A proline, the second of a consecutive pair, sits in a loop amid the helices that form the binding site on this target, a bacterial YdhG-like domain-containing protein. The binder is a nanobody, numbered sequentially rather than by an antibody scheme. All structures and effects on binding described here are computed, not measured in a laboratory.

The target sequence: MKNAPVSTIDQYIRQAPREVQAKLKEMRAIIKSALPPETTEKISYQMPTFFLRGNLVHFAAFKNHIGFYPTPTGVSAFEKELEKYETSKGAIQFPFGKPLPAALIKRIVKYRASENLNKK

The starting nanobody: EVQLVESGGGVVQPGGSLRLSCAASGSISSFDISAWYRQAPGKQRELVALIYDDGIILSADSVKGRFTISRVNAKDTVYLQMNSLRPEDTALYYCYMARARGLRQSAYWGQGTLVTVSS

This is the structural model for those sequences.
């Protein structure tokens, strides 16, 4: 069942399977809580995206997990804390069956905010 | 509901110092973010410095090494120490604080305190 292209994070979440919508809302709230008010939300790469002087982080729903995309530096800077998660160069998998690690997500988001705010 | 009141603004010569205070009407221990913003005439409001509840600080490049944000929960107050002031620092300075409780996000702004740097 393919819906119309989404332009907002609200639309993206509304089109996701009902059973994962609560976790997607939780992920959005965790990320937003760590960011200043000039941060904007948009869709990039067909994913929920936070923007602060550039693309900051993305996330998306997959069959069994949320994919979190804080860029390669956001993954490598937290390599030790991420040992128990499936990761790739620029992505982290958070299984739907486990609680979101809110404190870790906030730390990664704050790290990325510092990188973007310090770029020229 | 929390009210934020800024103070400490004024007129100072280039190279001078000022300390801004932002007093909250209630406990600030629950706020995730505390920050100072500024807006010069005809310009967009911009972040000056931000401090998280865990002590991590972010500062604008234009003020790094000159301005220091601090937060004292026991006094329900956030400060901005401004050193080596320049004419381009002239602006209305606003205090900002935000918190999240579950899915609910709350944000509060002060009314601002004016800083003028002129010779």
């Amino acid at each position: 069942m393919k819906n119309a292209p989404v332009s907002t994070i609200d639309q993206y979440i509304r089109q996701a399977p009902r059973e994962v919508q609560a976790k997607l809302k939780e992920m959005r709230a965790i990320i937003k809580s760590a960011l200043p008010p000039e941060t904007t939300e948009k869709i990039s790469y067909q994913m929920p995206t936070f923007f602060l002087r550039g693309n900051l982080v993305h996330f998306a729903a997959f069959k069994n997990h949320i994919g979190f995309y804080p860029t390669p530096t956001g993954v490598s800077a937290f390599e030790k804390e991420l040992e128990k998660y499936e990761t790739s160069k620029g992505a982290i998998q958070f299984p739907f069956g486990k609680p979101l690690p809110a404190a870790l997500i906030k730390r990664i988001v704050k790290y990325r905010a510092s990188e973007n705010l310090n770029k020229k | 509901e929390v009210q934020l009141v800024e103070s400490g603004g004024g007129v100072v010569q280039p190279g001078g110092s000022l300390r801004l205070s932002c007093a909250a009407s209630g406990s600030i221990s629950s706020f995730d973010i505390s920050a100072w913003y500024r807006q010069a005439p005809g310009k967009q409001r911009e972040l000056v410095a931000l401090i998280y509840d865990d002590g991590i600080i972010l500062s604008a490049d234009s003020v790094k090494g000159r301005f220091t944000i601090s937060r004292v929960n026991a006094k329900d107050t956030v400060y901005l120490q401004m050193n080596s002031l320049r004419p381009e620092d002239t602006a209305l300075y606003y205090c900002y604080m935000a918190r999240a409780r579950g899915l609910r996000q709350s944000a509060y702004w002060g009314q601002g305190t004016l800083v003028t740097v002129s010779s």

In the starting model, the binder's framework residues Tyr37 and Trp109 pack against that proline, the target's Pro37, while CDR2 faces the target's Ala34 and Lys110. Each trial places one or two substitutions on the template, the best design so far.

The first trial, S106Y, replaces a CDR3 serine that has no steady contact with the target. Computed binding goes up, and this design becomes the template. Tyr106 makes no steady contact either, so the contacts do not explain the gain.

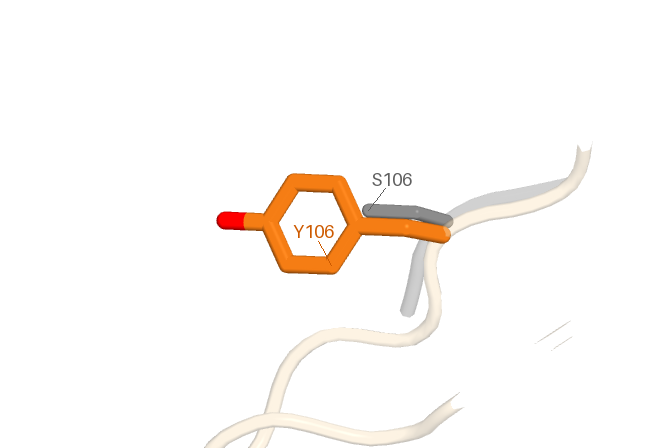
S106Y has no target residue close enough to draw; close-ups show old side chains gray, new ones orange and target residues blue. The close-ups each come from a single predicted structure, whose polar contacts are dashed; the text follows the consensus of the predictions, so the two can differ.

Trial 2 combines L103I and Y106N in CDR3, where Leu103 packs against the target's Lys25 and Tyr106 has no steady partner. The pair is predicted to be very harmful, and the template stays. The complex cannot be modelled with confidence, and either substitution could be responsible.

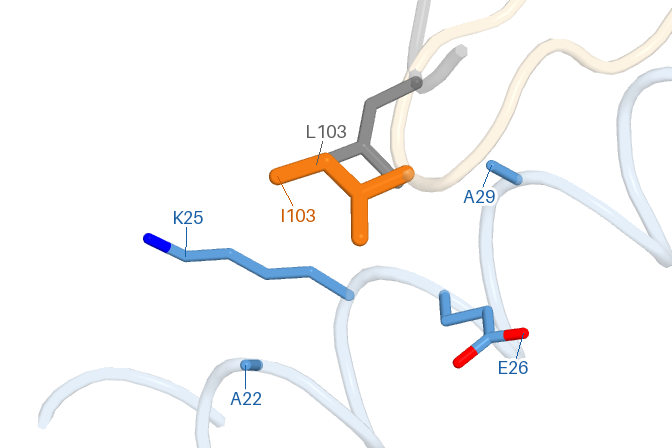
L103I is shown with the target's Ala22, Lys25, Glu26 and Ala29.

Trial 3 brings Y52L and D53H into CDR2. Tyr52 hydrogen-bonds to the backbone of the target's Ala34 and packs against Ala34 and Lys110, while Asp53 forms a salt bridge with Lys110. The design falls far behind in the prediction and is dropped. No reliable binding position emerges, plausibly because leucine has no hydroxyl to donate a hydrogen bond and histidine lacks the negative charge.

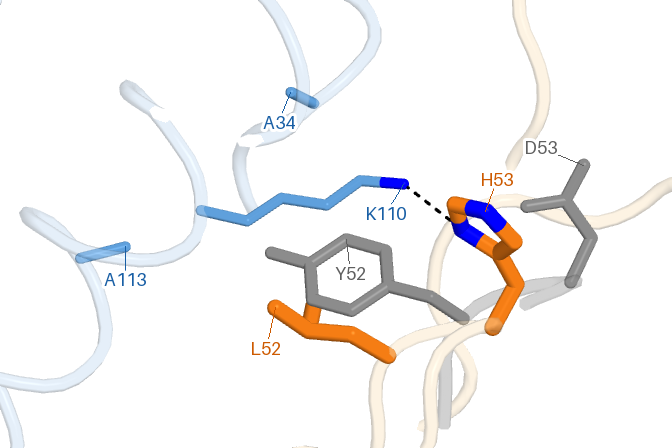
Y52L and D53H appear with the target's Ala34, Lys110 and Ala113.

Trial 4 pairs Y52E with I33L, replacing the same tyrosine and a CDR1 isoleucine that packs against the target's Ala34 and Leu35. Computed binding goes down sharply, leaving the template unchanged. The nanobody's placement becomes uncertain. Glutamate is probably a poor partner for a backbone carbonyl, though leucine's different branching may also matter.

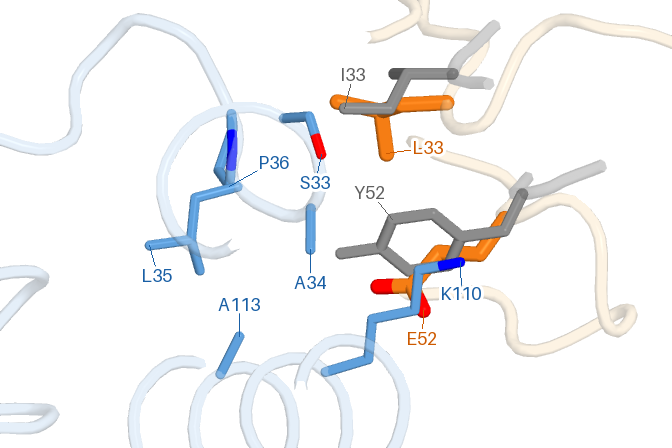
Y52E and I33L are drawn with the target's Ser33 to Pro36, Lys110 and Ala113.

In trial 5, I33W alone changes that contact with Ala34 and Leu35. It underperforms badly in silico and is not kept. Trp33 hydrogen-bonds to the backbone of the target's Ser33 and packs against Leu35, Pro36 and Pro37, but no longer against Ala34. Despite the new contacts, the large ring may disturb a close fit.

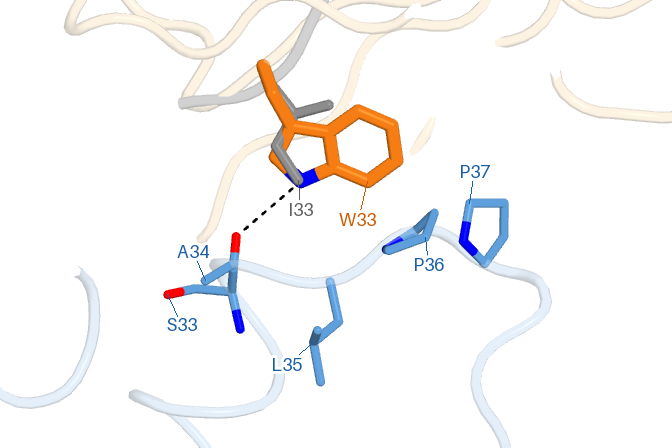
I33W is shown with the target's Ser33 to Pro37.

Trial 6 combines I33T, at the same packing position, with D54S, at a CDR2 aspartate that forms a salt bridge with the target's Lys110. The modelled interface deteriorates severely, and both are discarded. No convincing complex remains, perhaps because the pair sacrifices nonpolar surface and a complementary charge together.

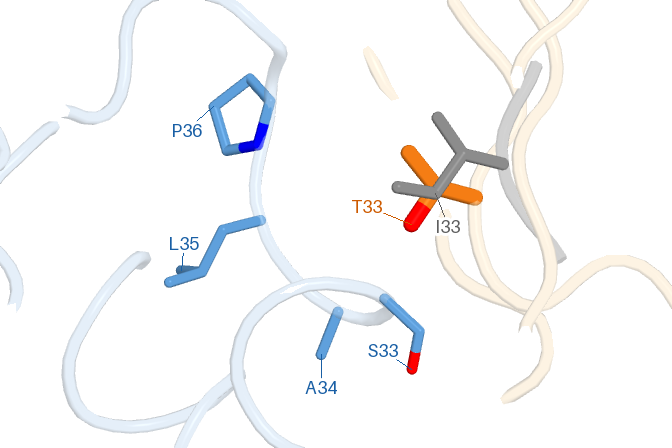
I33T appears with the target's Ser33 to Pro36.

Trial 7 makes I56L in CDR2 and Q105I in CDR3. Ile56 only grazes the target's Lys110, and Gln105 lightly brushes Lys32, Ser33 and Leu35. This design comes out ahead in the prediction and becomes the template. Leu56 now packs against Lys110, and Ile105 against Lys32 and Ser33. Lysine carries its charge on a long hydrocarbon stem, which may suit these nonpolar partners, but neither substitution can take the credit alone.

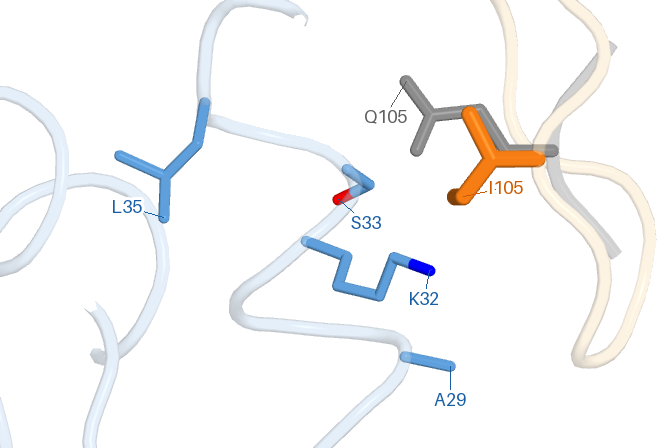
Q105I is drawn with the target's Ala29, Lys32, Ser33 and Leu35.

Trial 8 tests Y52E with I105T, changing the tyrosine bonded to the target's Ala34 and the isoleucine resting on Lys32 and Ser33. Computed binding drops steeply, so the template stands. The model finds no dependable arrangement. The earlier result with Y52E casts suspicion on the glutamate, although threonine also offers less nonpolar surface.

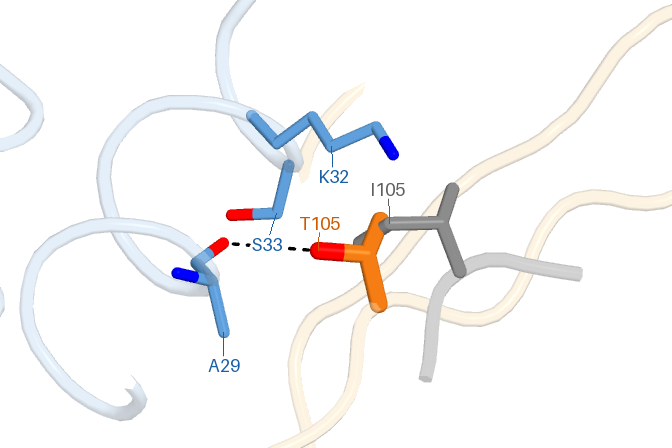
I105T is shown with the target's Ala29, Lys32 and Ser33.

In trial 9, D54S and L56T replace two partners of the target's Lys110, one forming a salt bridge and the other packing. The design greatly underperforms in silico and is set aside. Neither new residue keeps a steady contact. The binder's Asp32 instead forms salt bridges with the target's Lys106 and Lys110, while Tyr52 loses its packing on Ala34 and framework Lys64 its hydrogen bond to the target's Asn118. The nanobody seems to shift once its hold on Lys110 loosens.

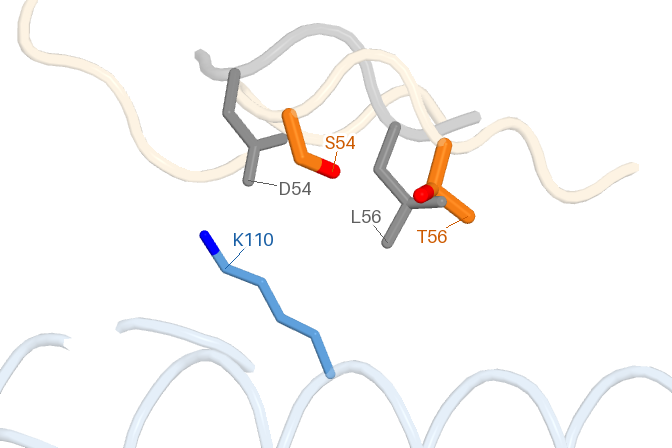
L56T and D54S appear with the target's Lys110.

Trial 10, Y96A, changes a CDR3 tyrosine that packs against the target's Pro37. The modelled interface deteriorates greatly, and the tyrosine stays. Ala96 scarcely reaches the proline, and new packing by the binder's Leu47 and Leu50, on the target's Leu117 and Pro36 respectively, does not compensate. Aromatic faces stack well on proline rings, which likely explains why a methyl group falls short.

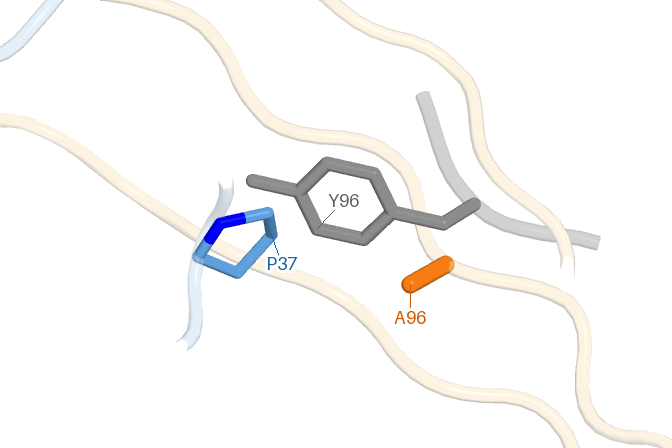
Y96A is drawn with the target's Pro37.

Trial 11 introduces A98S at a CDR3 alanine with no steady target contact. It is predicted to be helpful and joins the template. Ser98 also lacks a steady partner on the target, leaving the gain unexplained by contacts.

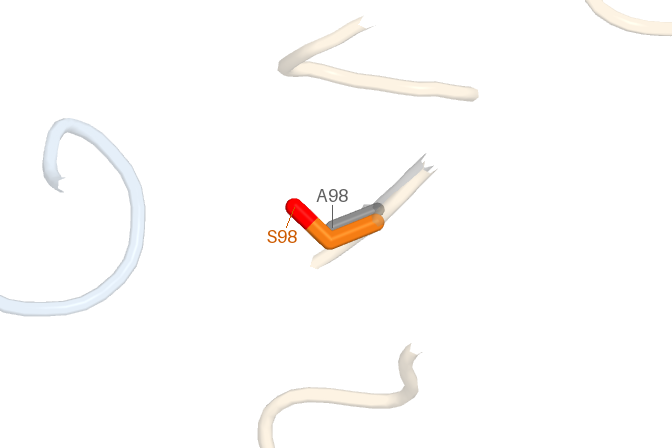
A98S is shown with no target residue close enough to draw.

Trial 12 couples I33R with A100V. Ile33 rests on the target's Ala34 and Leu35, and Ala100 in CDR3 just skims Ser33. The design comes out far behind in the prediction and goes no further. Its position on the target is unresolved. A long, charged arginine probably fits the nonpolar patch poorly, though valine's added bulk could contribute.

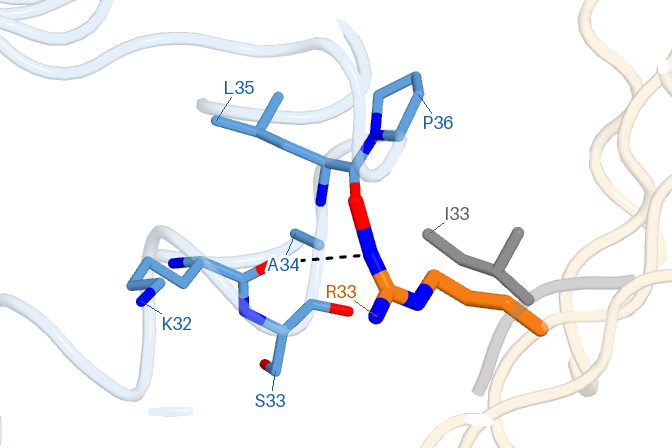
I33R appears with the target's Lys32 to Pro36.

Trial 13 joins Y52F and L103S, at the tyrosine contacting the target's Ala34 and Lys110 and the leucine contacting Lys25. Computed binding goes far down, and neither is retained. With no trustworthy complex to inspect, the missing hydroxyl and the shortened side chain both remain suspects.

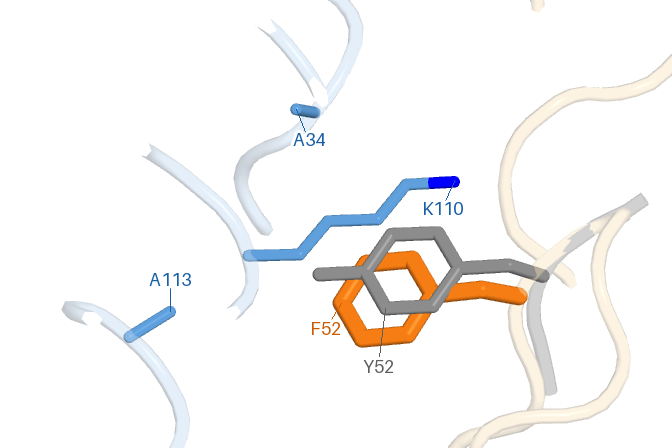
Y52F is drawn with the target's Ala34, Lys110 and Ala113.

Trial 14, I33G, removes the side chain lying against the target's Ala34 and Leu35. This is predicted to be severely harmful, and Ile33 remains. The nanobody has no well-defined placement. Glycine offers no side chain for packing and may loosen CDR1; together with the tryptophan result, this suggests that the position needs a particular size and shape.

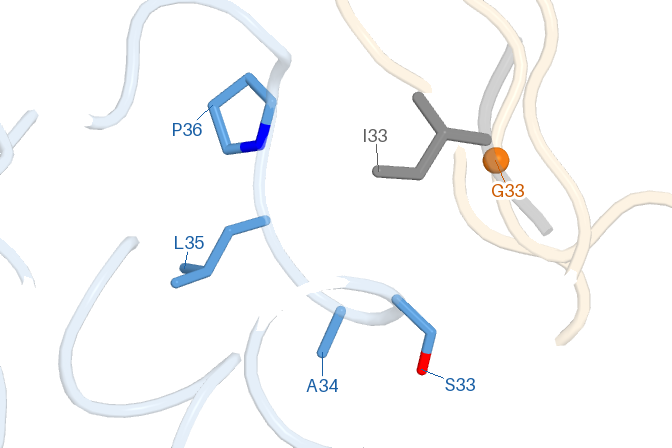
I33G is shown with the target's Ser33 to Pro36.

Trial 15 combines L56I, reverting the leucine packed on the target's Lys110, with R104E, at a CDR3 arginine without steady contacts. The pair is predicted to be essentially harmless but brings no gain, so the template is kept. Ile56 again just grazes Lys110, and Glu104 has no steady partner. Unless the effects cancel, neither the closer packing at 56 nor the charge at 104 seems to matter much.

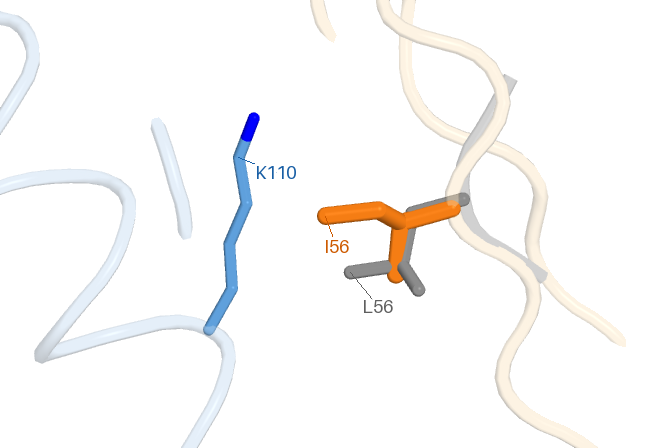
L56I appears with the target's Lys110.

Trial 16 makes Y52F alone, at the tyrosine that hydrogen-bonds to the target's Ala34 and packs against Ala34 and Lys110. It underperforms by a wide margin in silico and is not adopted. Phe52 preserves both packing contacts, and Leu103 gains one with the target's Glu26, but the hydrogen bond disappears. Since only a hydroxyl was removed, that bond is probably essential to the fit.

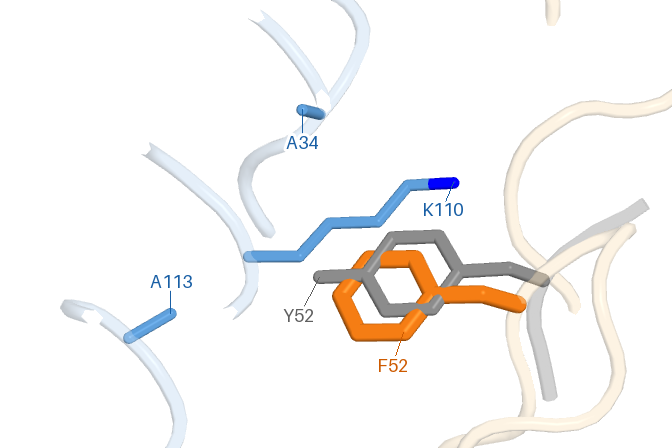
Y52F is drawn beside the target's Ala34, Lys110 and Ala113.

The best design overall comes from trial 11 and carries I56L, A98S, Q105I and S106Y. Its interface is modelled with confidence, and its predicted binding is far better than the starting nanobody's.

The final sequence: EVQLVESGGGVVQPGGSLRLSCAASGSISSFDISAWYRQAPGKQRELVALIYDDGLILSADSVKGRFTISRVNAKDTVYLQMNSLRPEDTALYYCYMSRARGLRIYAYWGQGTLVTVSS

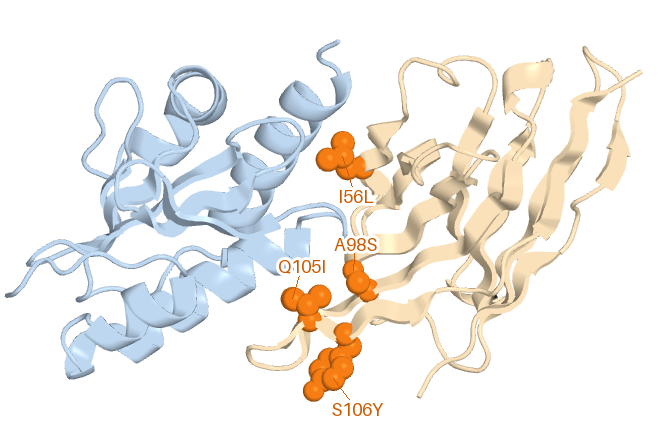
The final complex shows the target pale blue, the binder pale orange and side chains that differ from the start as orange spheres.

Against this target, the predictions favor a binder with tyrosine at 52, hydrogen-bonded to the backbone of the target's Ala34, and isoleucine at 33, fitted against Ala34 and Leu35. They favor aromatic cover for the target's Pro37, supplied by Tyr96 alongside the unvaried Tyr37 and Trp109. On evidence from paired substitutions only, they also favor aspartate at 54 for the target's Lys110 and nonpolar side chains at 56, 103 and 105 beside Lys110, Lys25 and Lys32, respectively. Ser98 and Tyr106 help in the model without steady target contacts. The changes to avoid are removing the hydroxyl at 52, making 33 much larger or smaller, trimming the ring at 96, and giving up the salt bridge and packing at Lys110 together.